# Designing a Minibinder for a Pyrodictium Thioesterase

The target was a putative thioesterase from Pyrodictium.

Target sequence: MTEKPLFTARYRVHWSETDAAGIMHFSNFFRVLERCEEDLLASLGLIDRVIGHGIPPIAFPRVHAECRYTAPLRLADAYRVEITGIELGRTSITYRFRIVNETLGKVSAECSIVAVAYSIHEGKTIPIPEEMRKKLLDIGAVEKNREGG

Starting binder: GEFSWYSIGPNVMVLDVWVEQMGEQLEEGYSLSVTVLEMEEDSVLMRVRDSNGEDYYFRLILNEDGFWEVFPEES

Predicted complex (target, then binder):
Amino acid sequence: MTEKPLFTARYRVHWSETDAAGIMHFSNFFRVLERCEEDLLASLGLIDRVIGHGIPPIAFPRVHAECRYTAPLRLADAYRVEITGIELGRTSITYRFRIVNETLGKVSAECSIVAVAYSIHEGKTIPIPEEMRKKLLDIGAVEKNREGG
Amino acid sequence: GEFSWYSIGPNVMVLDVWVEQMGEQLEEGYSLSVTVLEMEEDSVLMRVRDSNGEDYYFRLILNEDGFWEVFPEES
Repeated sequence: MTEKPLFTARYRVHWSETDAAGIMHFSNFFRVLERCEEDLLASLGLIDRVIGHGIPPIAFPRVHAECRYTAPLRLADAYRVEITGIELGRTSITYRFRIVNETLGKVSAECSIVAVAYSIHEGKTIPIPEEMRKKLLDIGAVEKNREGG
Repeated sequence: GEFSWYSIGPNVMVLDVWVEQMGEQLEEGYSLSVTVLEMEEDSVLMRVRDSNGEDYYFRLILNEDGFWEVFPEES
């Protein structure tokens, strides 16, 4: 039984992402998570290019990221990155991911990222912007318990 | 409301340095985590922890040219 993900993006392993044996460096597993997150947020209209190359007013620093490896991603393999869950606290967003090697037919990794909303102008963490919260809930994100705030 | 996004570049920079220094060998079930322990305007302390229970510490410093530099650190 396969849980339906909130979002899926499909990619191929590129030479620049691999070691000499053609195996993706584990650090790049973390990069593809961010790519998938960026693709999700873009699909929701939540990403703007920086106009005039200024500092953005709200940032989402990552306070934690983790991956558990179960199979390789090899040069030219097709793979997908699934966002399998999103949990929203008052200021935090926790993304859960699964990376599936479609060429091998195996799960390659299960991962998570915790990001916090941060006002650059105020120099502090802030609540998740309401438009962002609403859009994430609409696609299946869930609220954390009151402890998640 | 206007939203902005930026990558976690500092986290991945630390992992690039870690991979280069440690020469990783991946087995099924190996896990790796990166956690921010301290965050200041121009300095970030991060911990990389693997499934073997080993901790590796890195400090990122924003230099005067506006670039982050990664320094391995024992804590």

All structures and outcomes were predicted by computation rather than measured by experiment.

## Round 1: Val19Met

Val19, in the binder's first helix, only grazed target His25 and Ser27. Benchmarked against the starting design, Val19Met ranked higher for predicted binding and became the reference, the best design so far. Methionine packed against target Phe26 and Ser27, suggesting that its longer side chain reached an aromatic surface that valine missed.

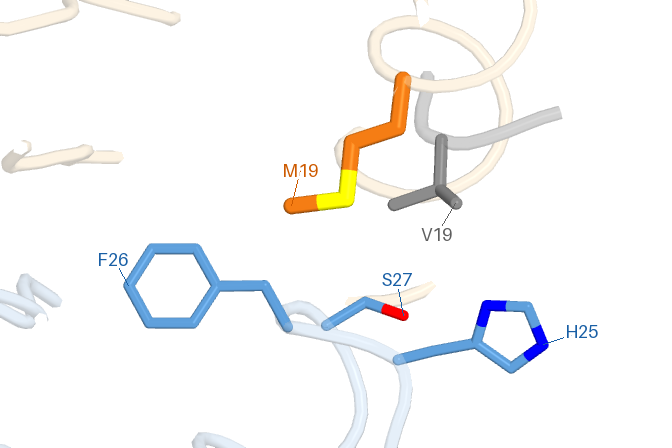
Val19Met beside target His25, Phe26 and Ser27, with the old side chain gray, the new one orange and target residues blue. Throughout, dashed lines are the polar contacts of just the one model drawn; some don't hold up in repeat predictions, and the text doesn't count them.

## Round 2: Tyr30Glu

Tyr30, in the binder's first strand, lay against target Phe26 and made a backbone hydrogen bond with target Tyr69. Tyr30Glu was predicted to perform worse than the reference and was discarded. The backbone bond survived but the Phe26 contact disappeared, probably because a carboxylate is a poor partner for a nonpolar ring.

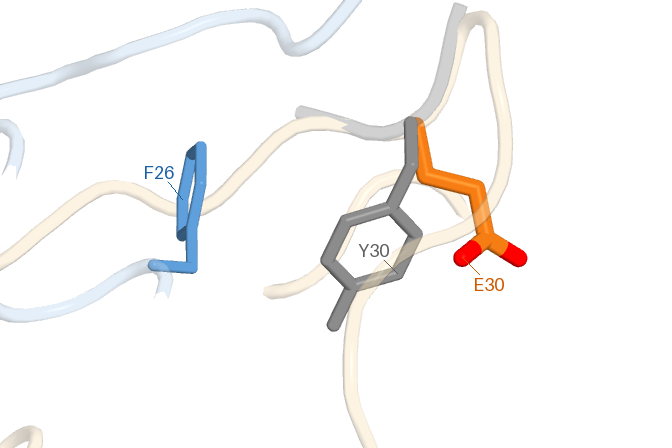
Tyr30Glu beside target Phe26.

## Round 3: Ser7Gly

Binder loop residue Ser7 made only light contact with target Glu34 and Arg62. Modelled binding after Ser7Gly was weaker, so serine stayed. Glycine kept those light contacts, but binder Ile8 lost its packing against target Ile113. Added flexibility just before the helix may have been responsible.

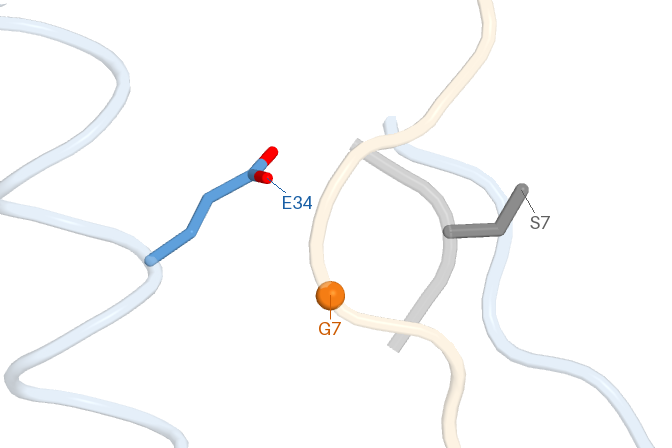
Ser7Gly near target Glu34, with the old binder overlaid on the new pose.

## Round 4: Tyr6Trp

In the reference, binder loop residue Tyr6 brushed target Glu34, Val50 and Arg62. With Tyr6Trp, binding was expected to stay level, and the replacement was not adopted. Tryptophan rested on target Phe60 and Pro61, but this new packing brought no evident advantage.

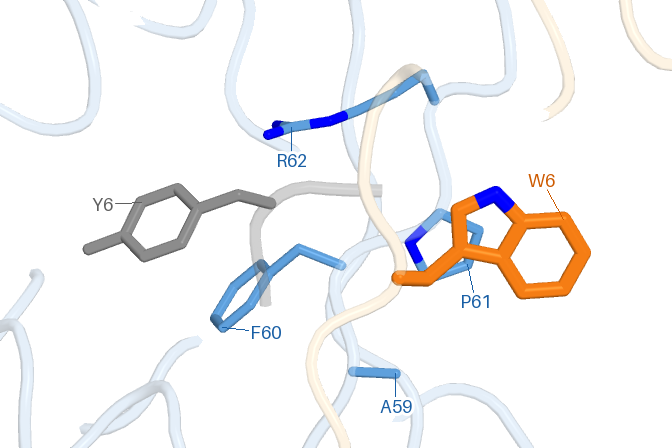
Tyr6Trp near target Ala59, Phe60, Pro61 and Arg62, with the old binder overlaid on the new pose.

## Round 5: Tyr30His

Binder Tyr30, with its ring against target Phe26 and its backbone bonded to target Tyr69, was next replaced by histidine. The model made Tyr30His likely a far poorer binder than the reference, and it was rejected. Like glutamate, histidine kept the backbone bond and lost Phe26, suggesting that a small, polar ring could not supply the hydrophobic contact. The contacts did not explain why the penalty was so much larger.

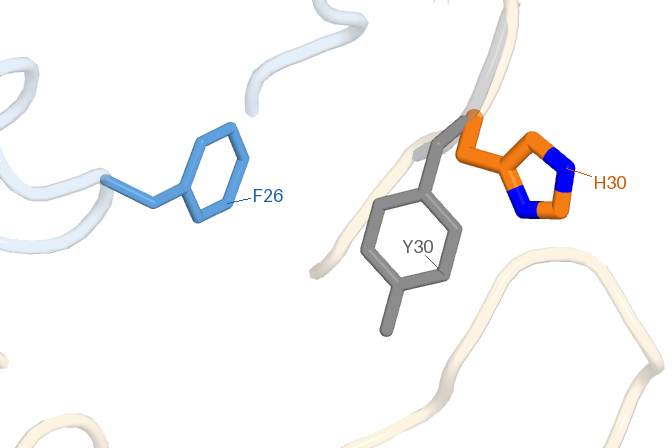
Tyr30His beside target Phe26.

## Round 6: Asn11Met

Asn11, in the binder's first helix, hydrogen-bonded to the backbone of target Arg62. Compared with the reference, Asn11Met ranked higher for predicted binding and became the new reference, with Val19Met retained. Methionine lay along target Arg62, Val63 and His64, and this broader packing probably outweighed the lost hydrogen bond. Elsewhere, binder Trp5 and Tyr6 gained contacts with target Tyr118 and Ile120, respectively, while binder Ile8 left target Ile113 and binder Met39 left Tyr118.

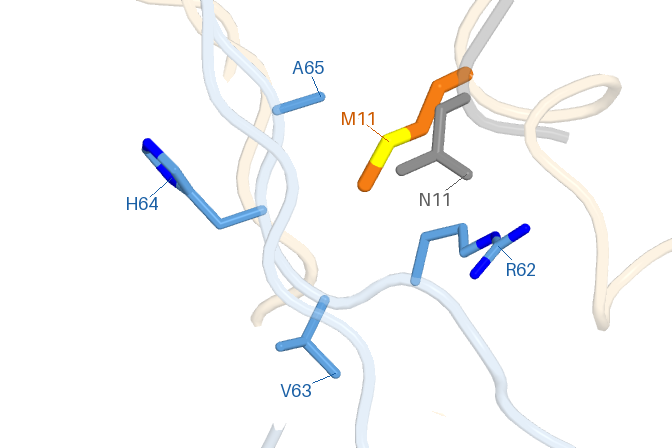
Asn11Met beside target Arg62, Val63, His64 and Ala65.

## Round 7: Ile8Gly

Ile8, in the same binder helix, packed against target Phe30, Arg31, Glu34 and Arg62, and its backbone hydrogen-bonded to Glu34. The Ile8Gly variant performed worse than the reference in the prediction and was dropped. Only the hydrogen bond remained at this position. The lost packing was the likely cost, and a salt bridge gained between binder Asp16 and target Arg31 did not make up for it.

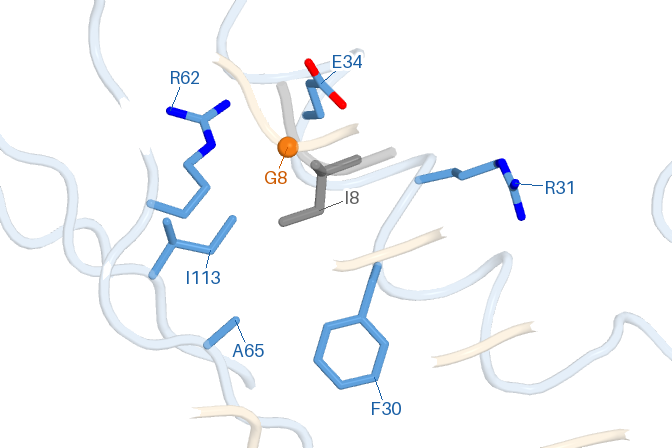
Ile8Gly among target Phe30, Arg31, Glu34, Arg62, Ala65 and Ile113.

## Round 8: Gln25Glu

Binder loop residue Gln25 had no persistent contact with the target. Computed binding after Gln25Glu was about the same, and the reference stood. Glutamate also stayed clear of the target, so its charge presumably had little to act on.

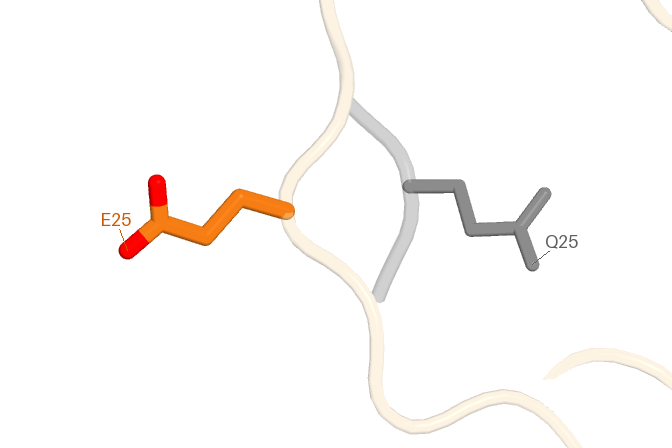
Gln25Glu, with the old binder overlaid on the new pose and no target residue close enough to draw.

## Round 9: Glu28Pro

Glu28, in the loop before the binder's first strand, rested against target Thr70. Glu28Pro was expected to leave binding roughly level and was not kept. Proline maintained the contact, which suggested that it did not depend on charge.

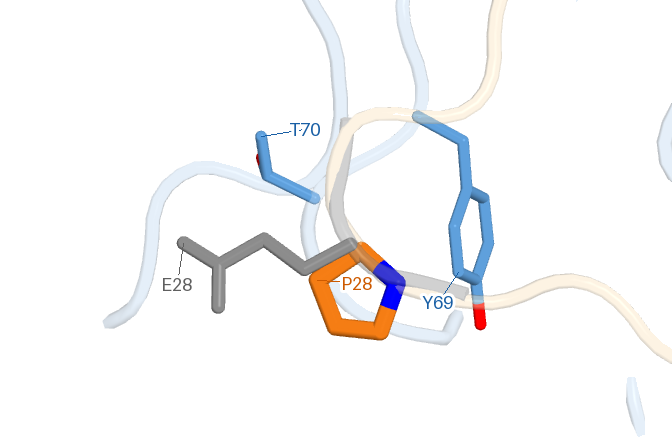
Glu28Pro beside target Tyr69 and Thr70.

## Round 10: Trp5Ala

Binder loop residue Trp5 packed against target Pro61 and Tyr118. By prediction, Trp5Ala was likely on par with the reference, which remained in place. Alanine made no lasting target contact, so the large ring had apparently contributed little. Its Tyr118 contact had also vanished without penalty in rounds 8 and 9.

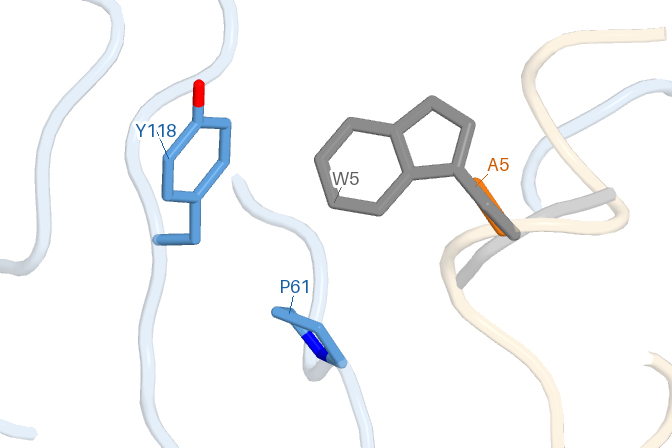
Trp5Ala near target Pro61 and Tyr118.

## Round 11: Val34Asn

Val34, in the binder's first strand, formed a backbone hydrogen bond with target Ala65. Benchmarked against the reference, Val34Asn ranked lower for predicted binding and was set aside. The bond persisted, so the contacts did not explain the decline. Asparagine favors strands less than valine does and may have made the pairing less stable.

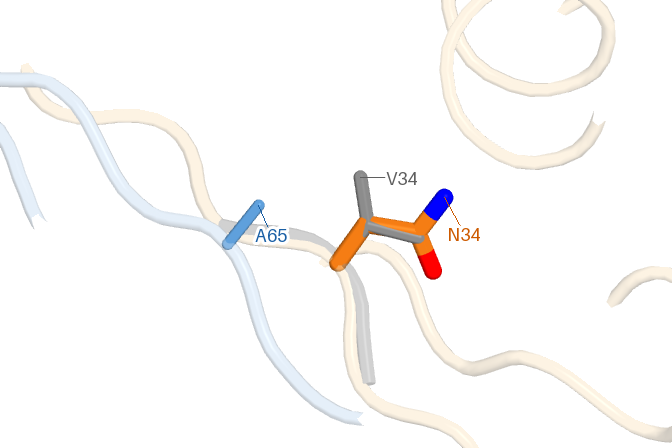
Val34Asn beside target Ala65.

## Round 12: Tyr30Leu

This replacement returned to binder Tyr30, the strand residue contacting target Phe26 and Tyr69. Tyr30Leu was predicted to perform on par with the reference, and tyrosine stayed. Leucine preserved both the Phe26 packing and the backbone bond, implying that a hydrophobic side chain sufficed without being aromatic.

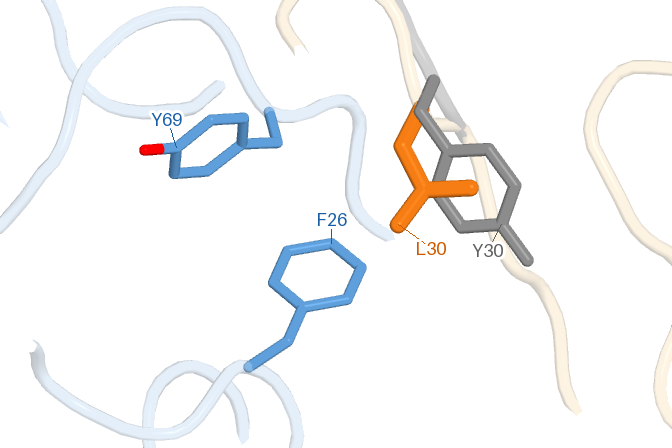
Tyr30Leu beside target Phe26 and Tyr69.

## Round 13: Ser31Lys

Binder strand residue Ser31 sat against target Arg68. Modelled binding after Ser31Lys was essentially unchanged, and the replacement was not adopted. Lysine only skimmed target Cys67 and Arg68, perhaps leaving its positive charge far enough from the arginine to avoid repulsion.

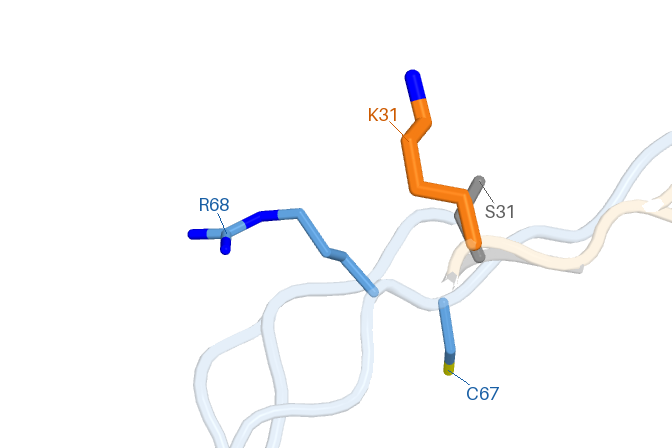
Ser31Lys near target Cys67 and Arg68.

## Round 14: Gly1Glu

Gly1, at the binder's amino terminus, had no regular target partner. With Gly1Glu, binding was expected to remain about level, so glycine was retained. Glutamate found no partner either, consistent with a terminus lying outside the interface.

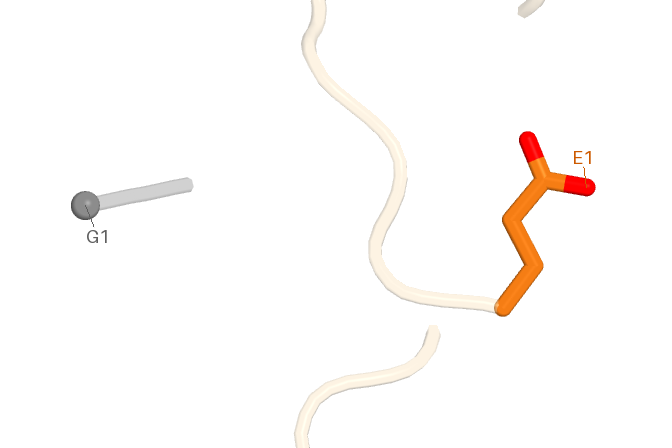
Gly1Glu, with the old binder overlaid on the new pose and no target residue within drawing range.

## Round 15: Tyr30Phe

Tyr30Phe removed the hydroxyl from the binder ring that lay against target Phe26. The variant was computed to be likely on par with the reference and was not carried forward. Both the packing and the backbone bond to target Tyr69 remained, so the hydroxyl appeared dispensable.

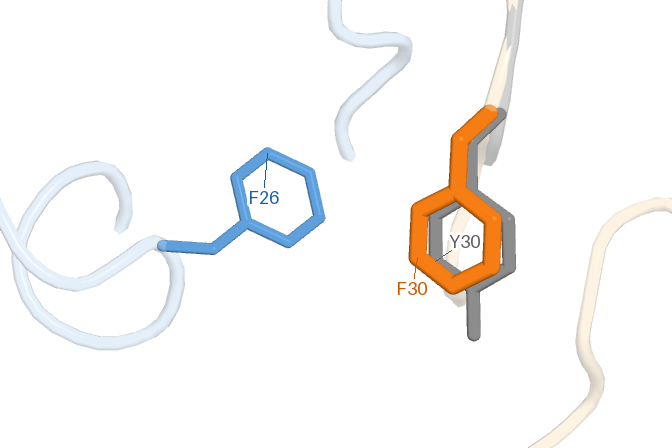
Tyr30Phe beside target Phe26.

## Round 16: Ile8Asp

Binder Ile8, nestled among target Phe30, Arg31, Glu34 and Arg62, was replaced by aspartate. Against the reference, Ile8Asp ranked lower for predicted binding and was discarded. Aspartate touched Glu34 and Arg62 and formed a salt bridge with the latter, but it lost Phe30 and Arg31 and placed a negative charge near Glu34. As with glycine, the missing hydrophobic bulk probably mattered, here compounded by repulsion.

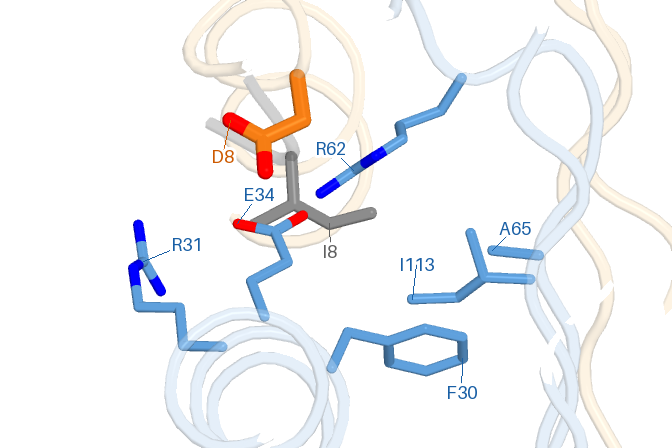
Ile8Asp among target Phe30, Arg31, Glu34, Arg62, Ala65 and Ile113.

## Round 17: Leu32Ile

Binder strand residue Leu32 packed against target Phe26 and shared a backbone hydrogen bond with target Cys67. Leu32Ile performed about as well as the reference in the prediction, and leucine stayed. Isoleucine kept both interactions and also reached target Phe30, suggesting that either isomer covered this aromatic patch adequately.

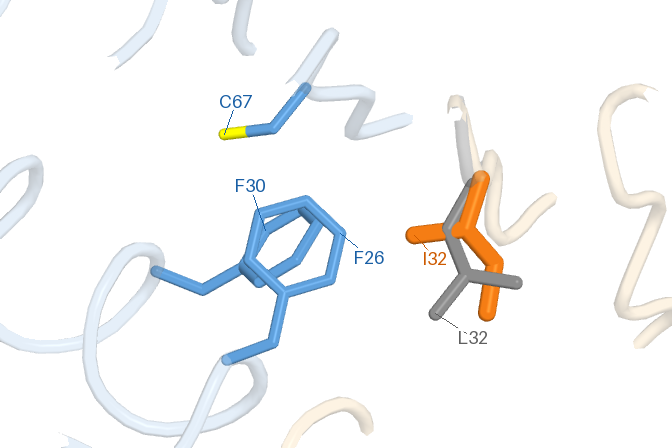
Leu32Ile beside target Phe26, Phe30 and Cys67.

## Round 18: Met11Tyr

Met11, in the binder's first helix, lay along target Arg62, Val63 and His64. Predicted binding after Met11Tyr was far weaker, and methionine was retained. Tyrosine touched Arg62 and hydrogen-bonded to its backbone, as asparagine had, but lost Val63 and His64. Binder Trp5, Tyr6 and Ile8 also lost contacts, so the rigid ring may have fitted poorly and disturbed the neighboring segment.

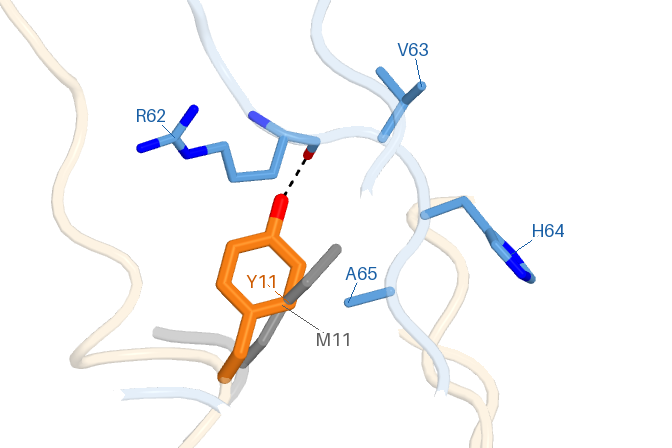
Met11Tyr beside target Arg62, Val63, His64 and Ala65.

## The final design

The best design was Asn11Met/Val19Met, which ranked far above the starting binder for predicted binding and had a confidently modelled interface.

Final binder: GEFSWYSIGPMVMVLDVWMEQMGEQLEEGYSLSVTVLEMEEDSVLMRVRDSNGEDYYFRLILNEDGFWEVFPEES

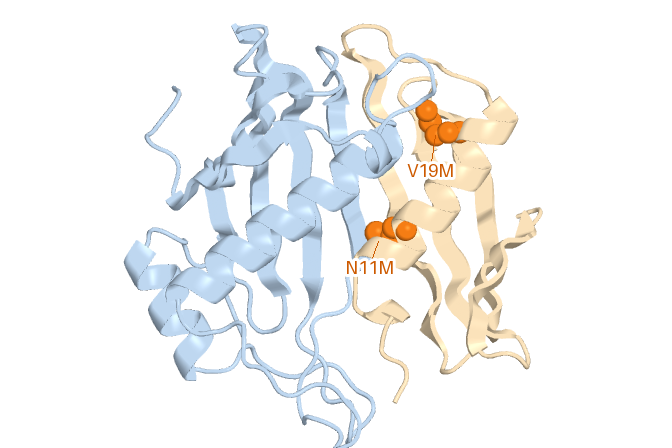
The final complex, with the target pale blue, the binder pale orange and the side chains changed from the start shown as orange spheres.

## What the predictions favored

The models favored a binder strand paired with the target's backbone, through binder Gly29 and Tyr30 to target Tyr69, and binder Leu32, Val34 and Val36 to target Cys67, Ala65 and Val63, respectively. Hydrophobic side chains suited this strand: tyrosine, phenylalanine or leucine at position 30 and leucine or isoleucine at 32 covered target Phe26, and valine was preferred at 34.

On the binder helix, the predictions favored isoleucine at 8 against target Phe30 and its charged neighbors, flexible methionine at 11 along target Arg62 to His64, and methionine at 19 to reach target Phe26. Binder positions 1, 5, 6, 25, 28 and 31 tolerated the replacements tried.

The predictions argued against glycine at binder position 7 or 8, aspartate at 8, tyrosine at 11, glutamate or histidine at 30, and asparagine at 34. Wherever a replacement traded hydrophobic packing for a hydrogen bond or salt bridge, predicted binding fell.